# Mutating a helical minibinder against a fungal methyltransferase

An aspartate on a helix stood out at this site on methyltransferase type 11 from Thamnocephalis sphaerospora, offering a negative charge beside hydrophobic surface. All structures and mutation effects described here were inferred by computer prediction, not measured.

Target: MSVNLSRSNSSDGAASSGKKSNSKSTTRSEAFSYVDGRRYHNEEDCPYPLPNDLTEIDRLDIQHYSIQHVSGRKHHAPLDNPKRALDIGTGTGTWMLEMAADFPDCEFLGLDVAPLQPTVVLPQNCKFELANILEGIPHPDNQFDYVHHRLLIAAIPKNQWQSYVEDCVRVCASGGWVEMVETNGNIYNSGEVGKQFSELTVKAFLAGGFGIDTVDHLDDLMRDAGLQDVTVEELQIPLGKWGGRVGELFEKNYRMGLTGLTPFFTNVCGLTKEEITIMLEKAIAEFSEHHAYIRFRVYTGRKL

Starting 77-residue binder: GLREELEEEAREYYEHIRELFAEFRAMDGEEYDEGELERMYERMLREAREEDEARANSIFFNFQRRLIKEFVERFLG

In silico complex, binder last:
């Protein structure tokens, strides 16, 4: 999931109007909506249903370091002295900034719909660009040795996944790599309530127009787009005390994420906040007994 | 202005991170030095106030990123 960089302007406490944003300029107060003390996007062209406040930024960083801890790596594509890399939906840029330190001779470009504020302190090999990739990646063909994204399941509509993958391949240079990290949102080894909650989550995302089922088939989309050497690696991240420290941390991340999706569940499925909270806590209570986990998949493919 | 907005955001983050630290300590059972967090925050503020707005913004951003990274890595071992 992309991290929203609106933190630099979050002190604007204008009352939530719910006002629809048009193509004309939007003030900071009109760019956001507030629900139960959480801040969200208020852009017609941005379907992203998660918050964009400090709590969500911390959650995404917790998620980032948990995934990295389990995988033991920052990248899975077999990079050989890359010179230009693209990070799509870069958020605060945590992944990009850490990669740039590891690859000082590689130029990294991060794309997101929200600004990353410390532009004057960025490493010399990093840049951020504001872009809505649903309108197409605004770069020429064959520009990047490495095209990467992590967790855009809630940012890309279901019917745009194929064109998005094709666009990633388009901007990837010959001999370059495309890497995508995704989750389908399911709880594996769930108990009875956890199974019901997972099914509801899938239904809600599909009703909201997101490709929660499509992300399990990105390898097919990559092959159809012409990538070679396509591989899939699975990461199983435990939920709950049964999984030790990482399981406890990821249960916290899961609770935080689903709590932040409350307005989405309300808007799309008509569930009350109370119903969502009850189901979530009952599902969480089952995790350790059932050895529940979330599955992430890392897809890599090479452009010839 | 921009500097006043950045300091308000830093204060909001500090209050937020104290709550998150308390939750991590409840999960971990370790004693956490709230006084040390407060001293880190006050040092960050003092350093940012001595800089121009662009450098101050970078100091605030780096403070946020370092705290979460260090806590998660310590918690995970």
């Amino acid at each position: 999931m992309s991290v929203n960089l609106s933190r630099s302007n979050s002190s604007d406490g204008a009352a939530s109007s719910g006002k629809k944003s048009n193509s004309k300029s939007t003030t900071r107060s009109e760019a956001f909506s507030y629900v139960d003390g959480r801040r969200y996007h208020n852009e017609e062209d941005c379907p992203y249903p998660l918050p964009n406040d400090l709590t969500e930024i911390d959650r995404l960083d917790i998620q980032h370091y948990s995934i990295q801890h389990v995988s033991g790596r920052k990248h899975h594509a077999p990079l050989d002295n890359p010179k230009r890399a693209l990070d799509i939906g870069t958020g605060t840029g945590t992944w990009m900034l850490e990669m740039a330190a590891d690859f000082p001779d590689c130029e990294f470009l991060g794309l997101d719909v929200a600004p990353l504020q410390p532009t004057v302190v960025l490493p010399q090999n990093c840049k951020f660009e504001l872009a809505n990739i649903l309108e197409g990646i605004p770069h020429p063909d064959n520009q990047f040795d490495y095209v990467h994204h992590r967790l855009l399941i809630a940012a890309i509509p279901k019917n745009q996944w194929q064109s998005y993958v094709e666009d990633c391949v388009r901007v990837c240079a010959s001999g370059g790599w495309v890497e995508m990290v995704e989750t389908n949102g399911n709880i594996y080894n769930s108990g009875e309530v956890g199974k019901q909650f997972s099914e509801l989550t899938v239904k809600a995302f599909l009703a909201g127009g997101f490709g929660i089922d499509t992300v399990d088939h990105l390898d097919d989309l990559m092959r159809d787009a012409g990538l070679q050497d396509v591989t899939v690696e699975e990461l199983q991240i435990p939920l709950g005390k049964w999984g030790g420290r990482v399981g406890e941390l990821f249960e916290k991340n899961y609770r935080m994420g689903l709590t932040g999706l409350t307005p989405f569940f309300t808007n799309v499925c008509g569930l009350t906040k109370e119903e969502i909270t009850i189901m979530l806590e009952k599902a969480i209570a089952e995790f350790s007994e059932h050895h529940a986990y979330i599955r992430f998949r890392v897809y890599t493919g090479r452009k010839l | 202005g921009l500097r006043e907005e950045l300091e308000e955001e830093a204060r909001e983050y500090y209050e937020h991170i104290r709550e998150l630290f308390a939750e991590f300590r409840a999960m971990d059972g370790e004693e956490y030095d709230e006084g040390e967090l407060e001293r880190m925050y006050e040092r960050m503020l003092r350093e940012a106030r001595e800089e121009d707005e662009a450098r101050a913004n970078s100091i605030f951003f780096n403070f946020q990123r370092r705290l979460i990274k260090e806590f998660v890595e310590r918690f995970l071992g």

That aspartate, target Asp58, hydrogen-bonded to binder His16 and touched binder Leu20 and Ile68. The binder's first and third helices formed the interface, with its Phe75 and Leu76 resting against target Arg245 and Leu249. Each candidate was made from the best sequence so far, called the working design.

1. Y13E+S58L was predicted to lower affinity and was dropped. On binder helix 1, Tyr13 had grazed target Leu54 and Asp58, whereas glutamate only brushed target Thr119. On helix 3, Leu58 found target Val121, and the pose shifted. These contacts did not clearly explain the loss.

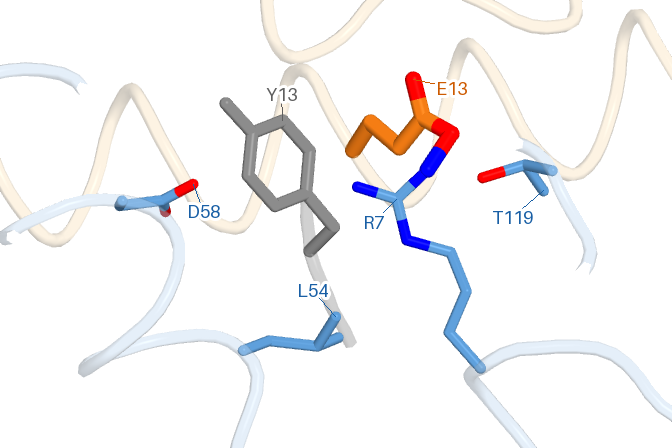
Y13E, with the old side chain gray, the new one orange, and target Leu54, Asp58 and Thr119 blue. The close-ups each come from a single predicted structure, whose polar contacts are dashed; only those that persist from model to model count as bonds in the text.

2. With Y13H+L76E installed, the candidate was predicted to be a far inferior binder and was discarded. It could not be placed on the target reliably. Binder Leu76 had nestled among target His69, Arg245, Val246 and Leu249, so a charge in that partly greasy pocket was a plausible cause, though Y13H may have contributed.

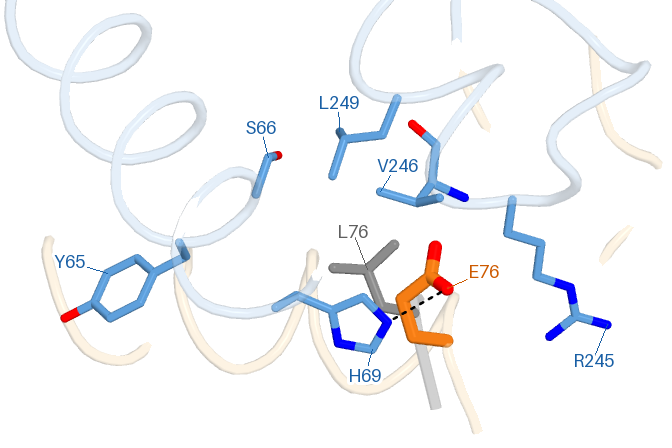
L76E with target His69, Arg245, Val246 and Leu249.

3. For E5A+S58Q, the modelled interface bound better, and this became the working design. Neither position held a lasting target contact before or after. Elsewhere, binder Arg65 gained a hydrogen bond to the backbone of target Thr92, while binder Phe24 left target Lys252. Alanine and glutamine both suit helices, so the benefit may have been indirect.

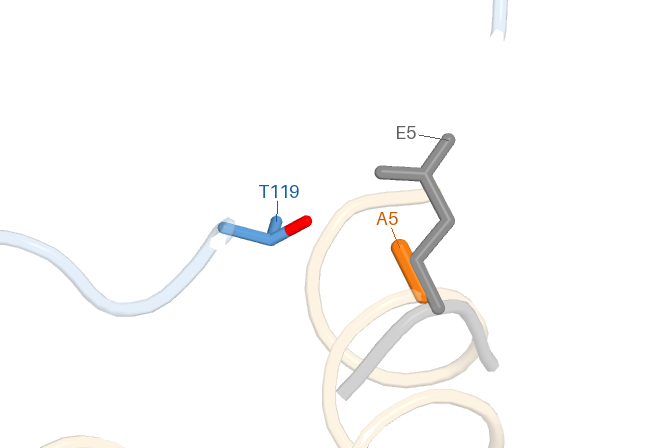
E5A near target Thr119, with the old binder laid onto the new pose.

4. According to the prediction, E9L+E50R+Q64R decreased binding, so it was set aside. Binder Arg64 reached target Ile57 and formed a salt bridge with target Asp58, where glutamine had made no lasting contact. However, binder position 9 lost target Pro118, and binder Arg65 lost hydrogen bonds as the pose moved. Position 50, on helix 2, stayed clear of the target.

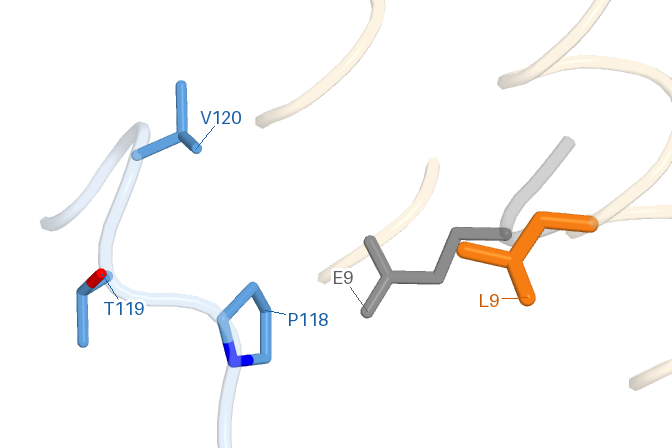
E9L with target Pro118, Thr119 and Val120.

5. E9L+E23Y+A56L was computed to be strongly unfavorable for binding and was rejected. Binder Glu23 had formed a salt bridge with target Lys252, which neutral tyrosine could only lean against. In the shifted pose, binder position 9 again lost target Pro118, and Leu56 found no partner. The missing charge pair may have been part of the cost.

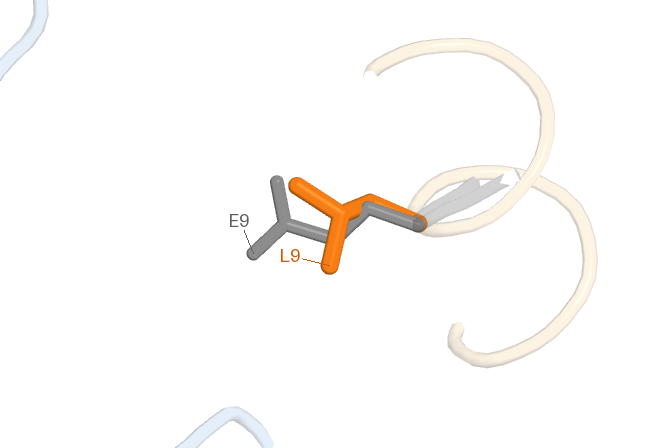
E9L, with the old binder laid onto the new pose.

6. With E9L+M27L included, the binder was expected to fall far short of the working design, which stayed. Binder position 9 lost target Pro118, and position 27 traded a faint touch on target Lys252 for one on Glu248. The pose moved, separating binder Leu20 from target Asp58. E9L had again accompanied a loss, but had not been tested alone.

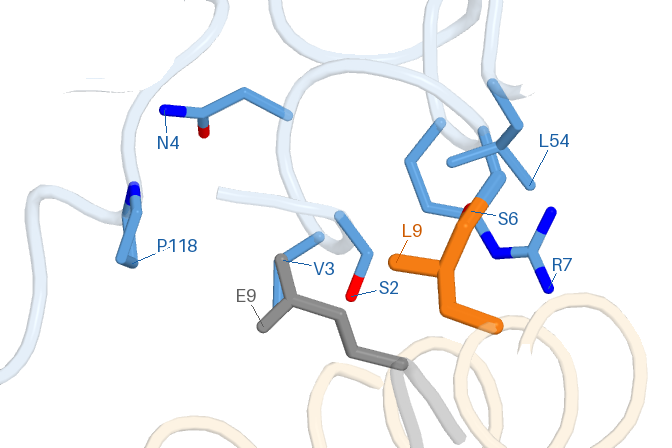
E9L with target Arg7, Leu54 and Pro118.

7. L20W+N57W was predicted to lower affinity sharply and was not kept. Binder Trp20 retained leucine's contacts with target Asp58 and Ile62, hydrogen-bonded to that aspartate, and reached target Lys252 and Met256. Binder Trp57 touched target Val120 as well as Val121. The bulky rings may have won these contacts by forcing a poorer pose.

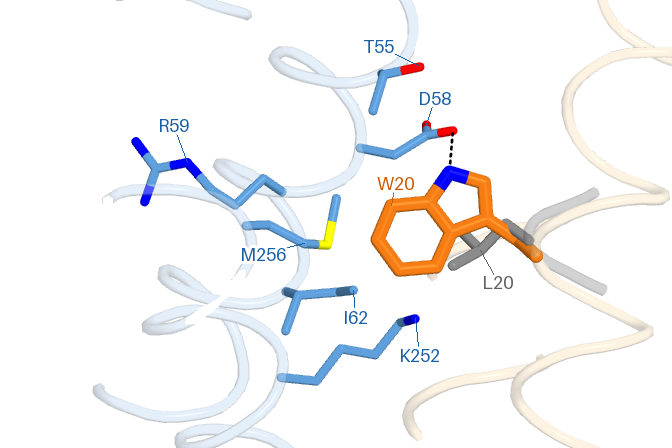
L20W with target Asp58, Ile62, Lys252 and Met256.

8. Carrying E9F+L20E+N57V, the candidate was modelled as a much weaker binder and was dropped. Binder Phe9 and Val57 added hydrophobic contacts with target Leu54 and Val120, respectively. Binder Glu20 paired with target Lys252 but sat close to target Asp58, where leucine had packed. Repulsion between the acids probably contributed.

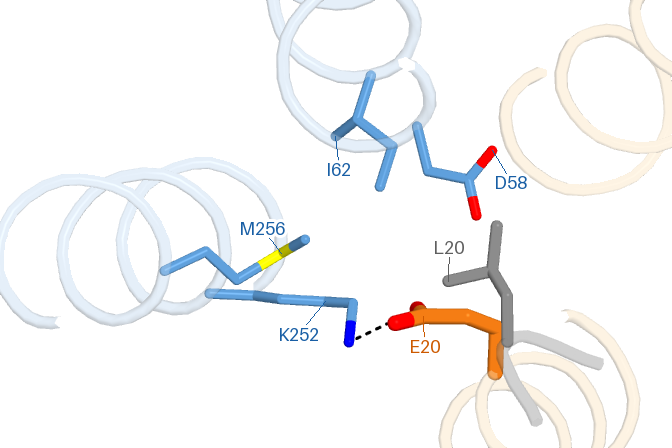
L20E with target Asp58, Ile62 and Lys252.

9. For M27L+F63Y, the predicted interface bound far worse, leaving the working design in place. Binder Leu27 settled against target Lys252, which methionine had only skimmed, and position 63 remained out of contact. The pose shifted, and binder His16 and Arg65 lost target Thr55 and Thr92, respectively. Neither mutation's own contacts explained so large a drop.

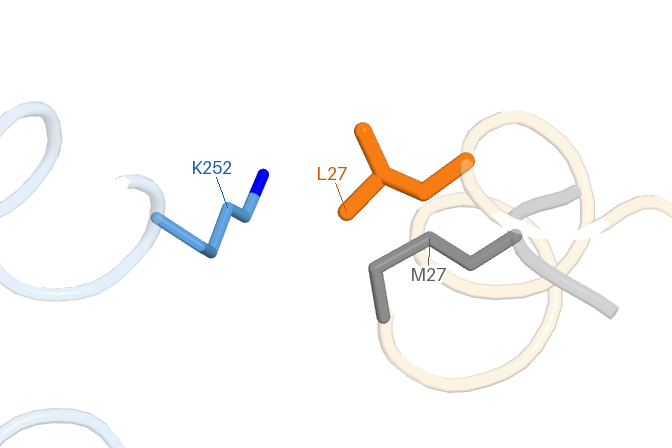
M27L with target Lys252.

10. In the model, A5D+F61S left binding about the same and was not adopted. Binder position 5 remained off the interface. Binder Phe61 had rested on target Leu97, whereas serine touched target Val121 and hydrogen-bonded to the Thr119 backbone. The new contacts may have compensated for the lost ring.

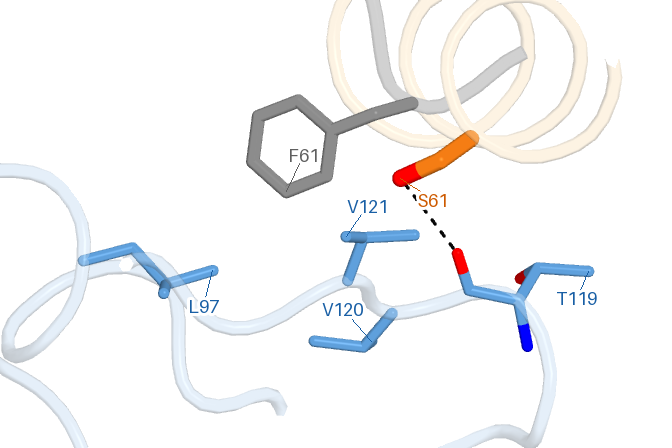
F61S with target Leu97, Thr119 and Val121.

11. E9R+I17R+F75Q was predicted to be highly unfavorable for binding and was discarded. Binder Arg9 hydrogen-bonded to target Thr119, and binder Arg17 formed salt bridges with target Asp58 and Asp61. Binder Gln75 kept a backbone hydrogen bond but lost phenylalanine's packing against target Arg245, Glu248 and Leu249. That loss, or the altered pose, may have outweighed the new bridges.

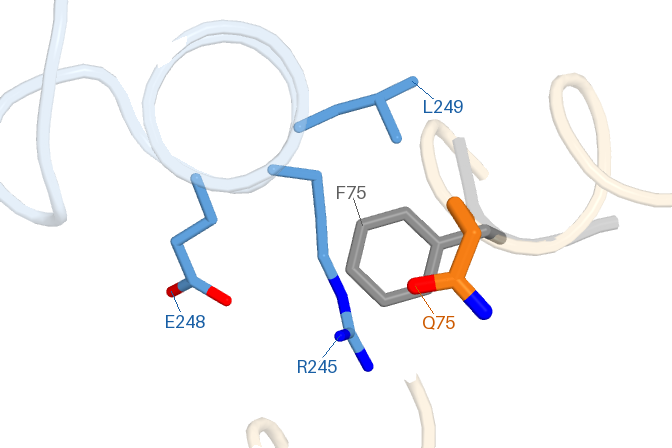
F75Q with target Arg245, Glu248 and Leu249.

12. With E47A+N62D+Q64R included, the binder was expected to outbind the working design by a wide margin, and replaced it. Binder positions 47 and 62 stayed off the interface, while position 64 went from no lasting contact to salt bridges with target Asp58 and Asp61. The pose shifted, bringing binder Tyr13 onto target Leu54 and binder Phe24 onto target Ile62. Arginine suited the paired acids, but it had also appeared in candidate 4, so credit belonged to the combination.

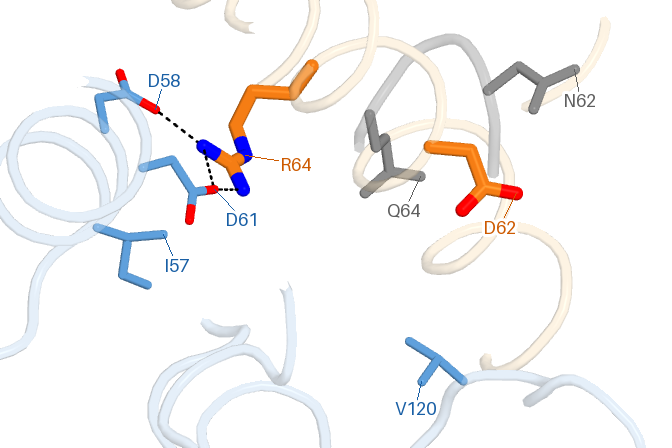
Q64R and N62D with target Ile57, Asp58, Asp61 and Val120.

13. L20P+L76E was computed to reduce affinity greatly and was rejected. Binder position 20 lost target Asp58, and proline probably strained helix 1. Binder Glu76 kept only target His69 from the pocket that leucine had filled, echoing the concern in candidate 2. Either mutation could have done the damage.

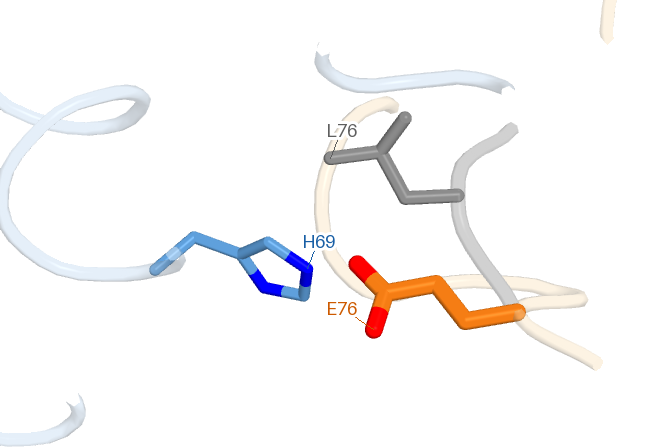
L76E near target His69, with the old binder laid onto the new pose.

14. With Q58S+R64N installed, the candidate was predicted to be a roughly equivalent binder, so the working design stayed. Binder Asn64 replaced arginine's salt bridges with a hydrogen bond to target Asp58, while binder Ser58 added one to the backbone of target Val121. In this combination, a positive charge at position 64 appeared dispensable.

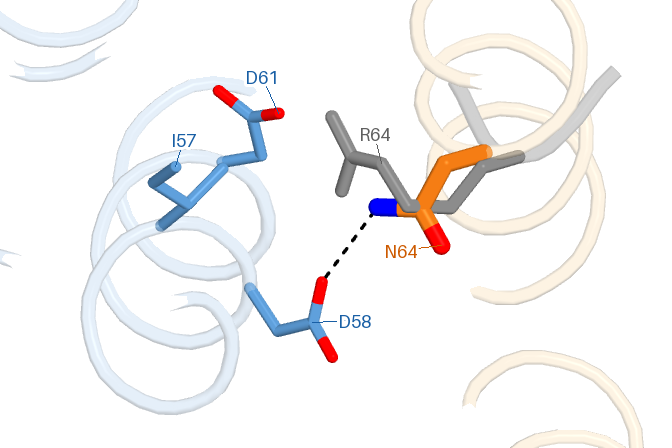
R64N with target Ile57, Asp58 and Asp61.

15. For E9R+M44L+Q58S, the modelled interface bound much as before, and nothing was carried forward. Binder positions 9 and 44 had no lasting target contact in either form. Binder Ser58 exchanged glutamine's packing on target Val121 for a hydrogen bond to its backbone, apparently an even trade.

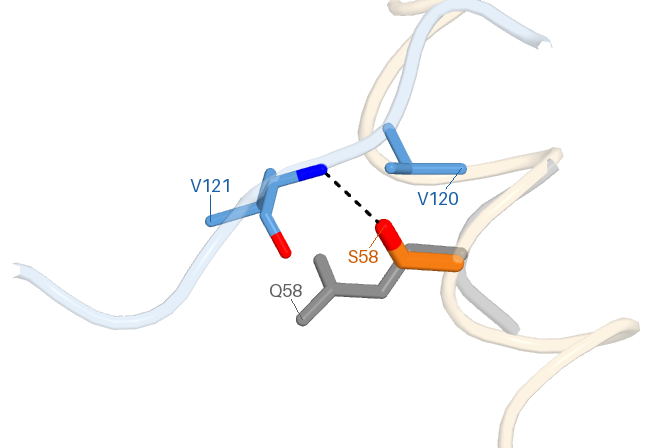
Q58S with target Val120 and Val121.

16. According to the prediction, H16V+R65V decreased binding steeply, and it was dropped. Binder Val16 still touched target Leu54 but could not supply histidine's hydrogen bond to target Asp58. Binder Val65 kept target Tyr65 but lost Thr94. Valine's short, nonpolar side chain and poor fit to helices could have mattered at either position.

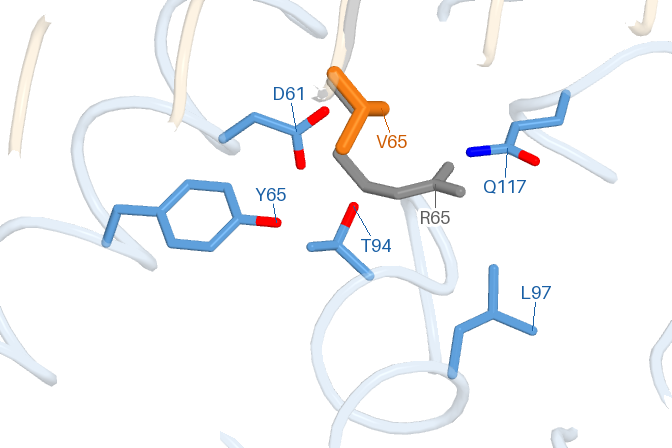
R65V with target Asp61, Tyr65 and Thr94.

17. F24Y+F61T+F75Y was predicted to be about neutral for binding and was not adopted. Both binder tyrosines preserved the phenylalanines' packing, and Tyr75 added a hydrogen bond to target Glu248. Binder Thr61 gave up target Leu54 and Gln117 and only grazed Val120, again suggesting that this position did not need a ring.

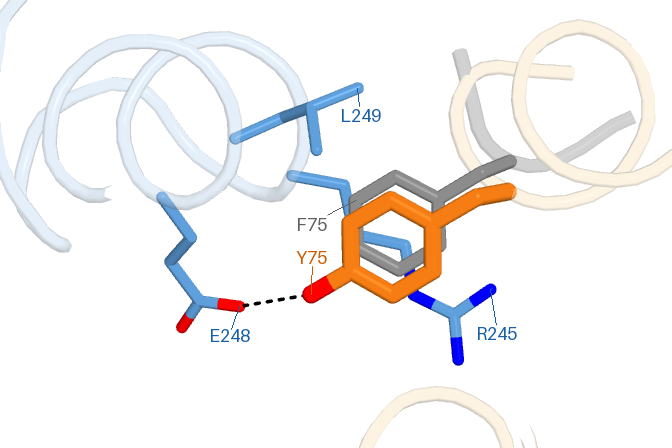
F75Y with target Arg245, Glu248 and Leu249.

The best design was candidate 12, which carried E5A+E47A+S58Q+N62D+Q64R. It was predicted to bind far better than the start, with a confidently modelled interface.

Final binder: GLREALEEEAREYYEHIRELFAEFRAMDGEEYDEGELERMYERMLRAAREEDEARANQIFFDFRRRLIKEFVERFLG

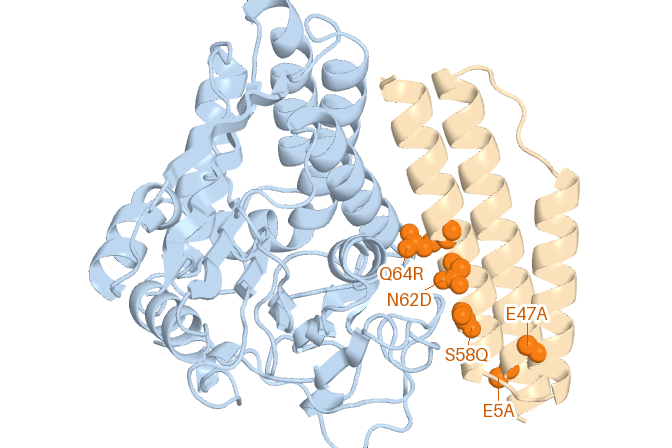
The final complex, with the target pale blue, the binder pale orange, and side chains that differ from the start as orange spheres.

The predictions favored polar partners for the target's acidic patch: a hydrogen-bonding histidine at binder position 16 and arginine at 64, although asparagine served there alongside Q58S. Around them, binder Leu20, Phe24, Ile68 and Val72 laid hydrophobic side chains over target Asp58, Ile62 and Tyr65. Binder Arg65 reached target Tyr65 and Thr94, while binder Glu23 and Lys69 paired with target Lys252 and Glu98, respectively. Near target Arg245 and Leu249, the favored designs kept an aromatic ring at binder position 75 and leucine at 76. Position 61 tolerated small polar residues.

The predictions disfavored candidates with tryptophan, glutamate or proline at binder position 20, glutamate at 76, glutamine at 75, leucine at 9 or 27, or valines at 16 and 65. Since mutations always came in groups, these were warnings about combinations, and extra contacts alone did not ensure better predicted binding.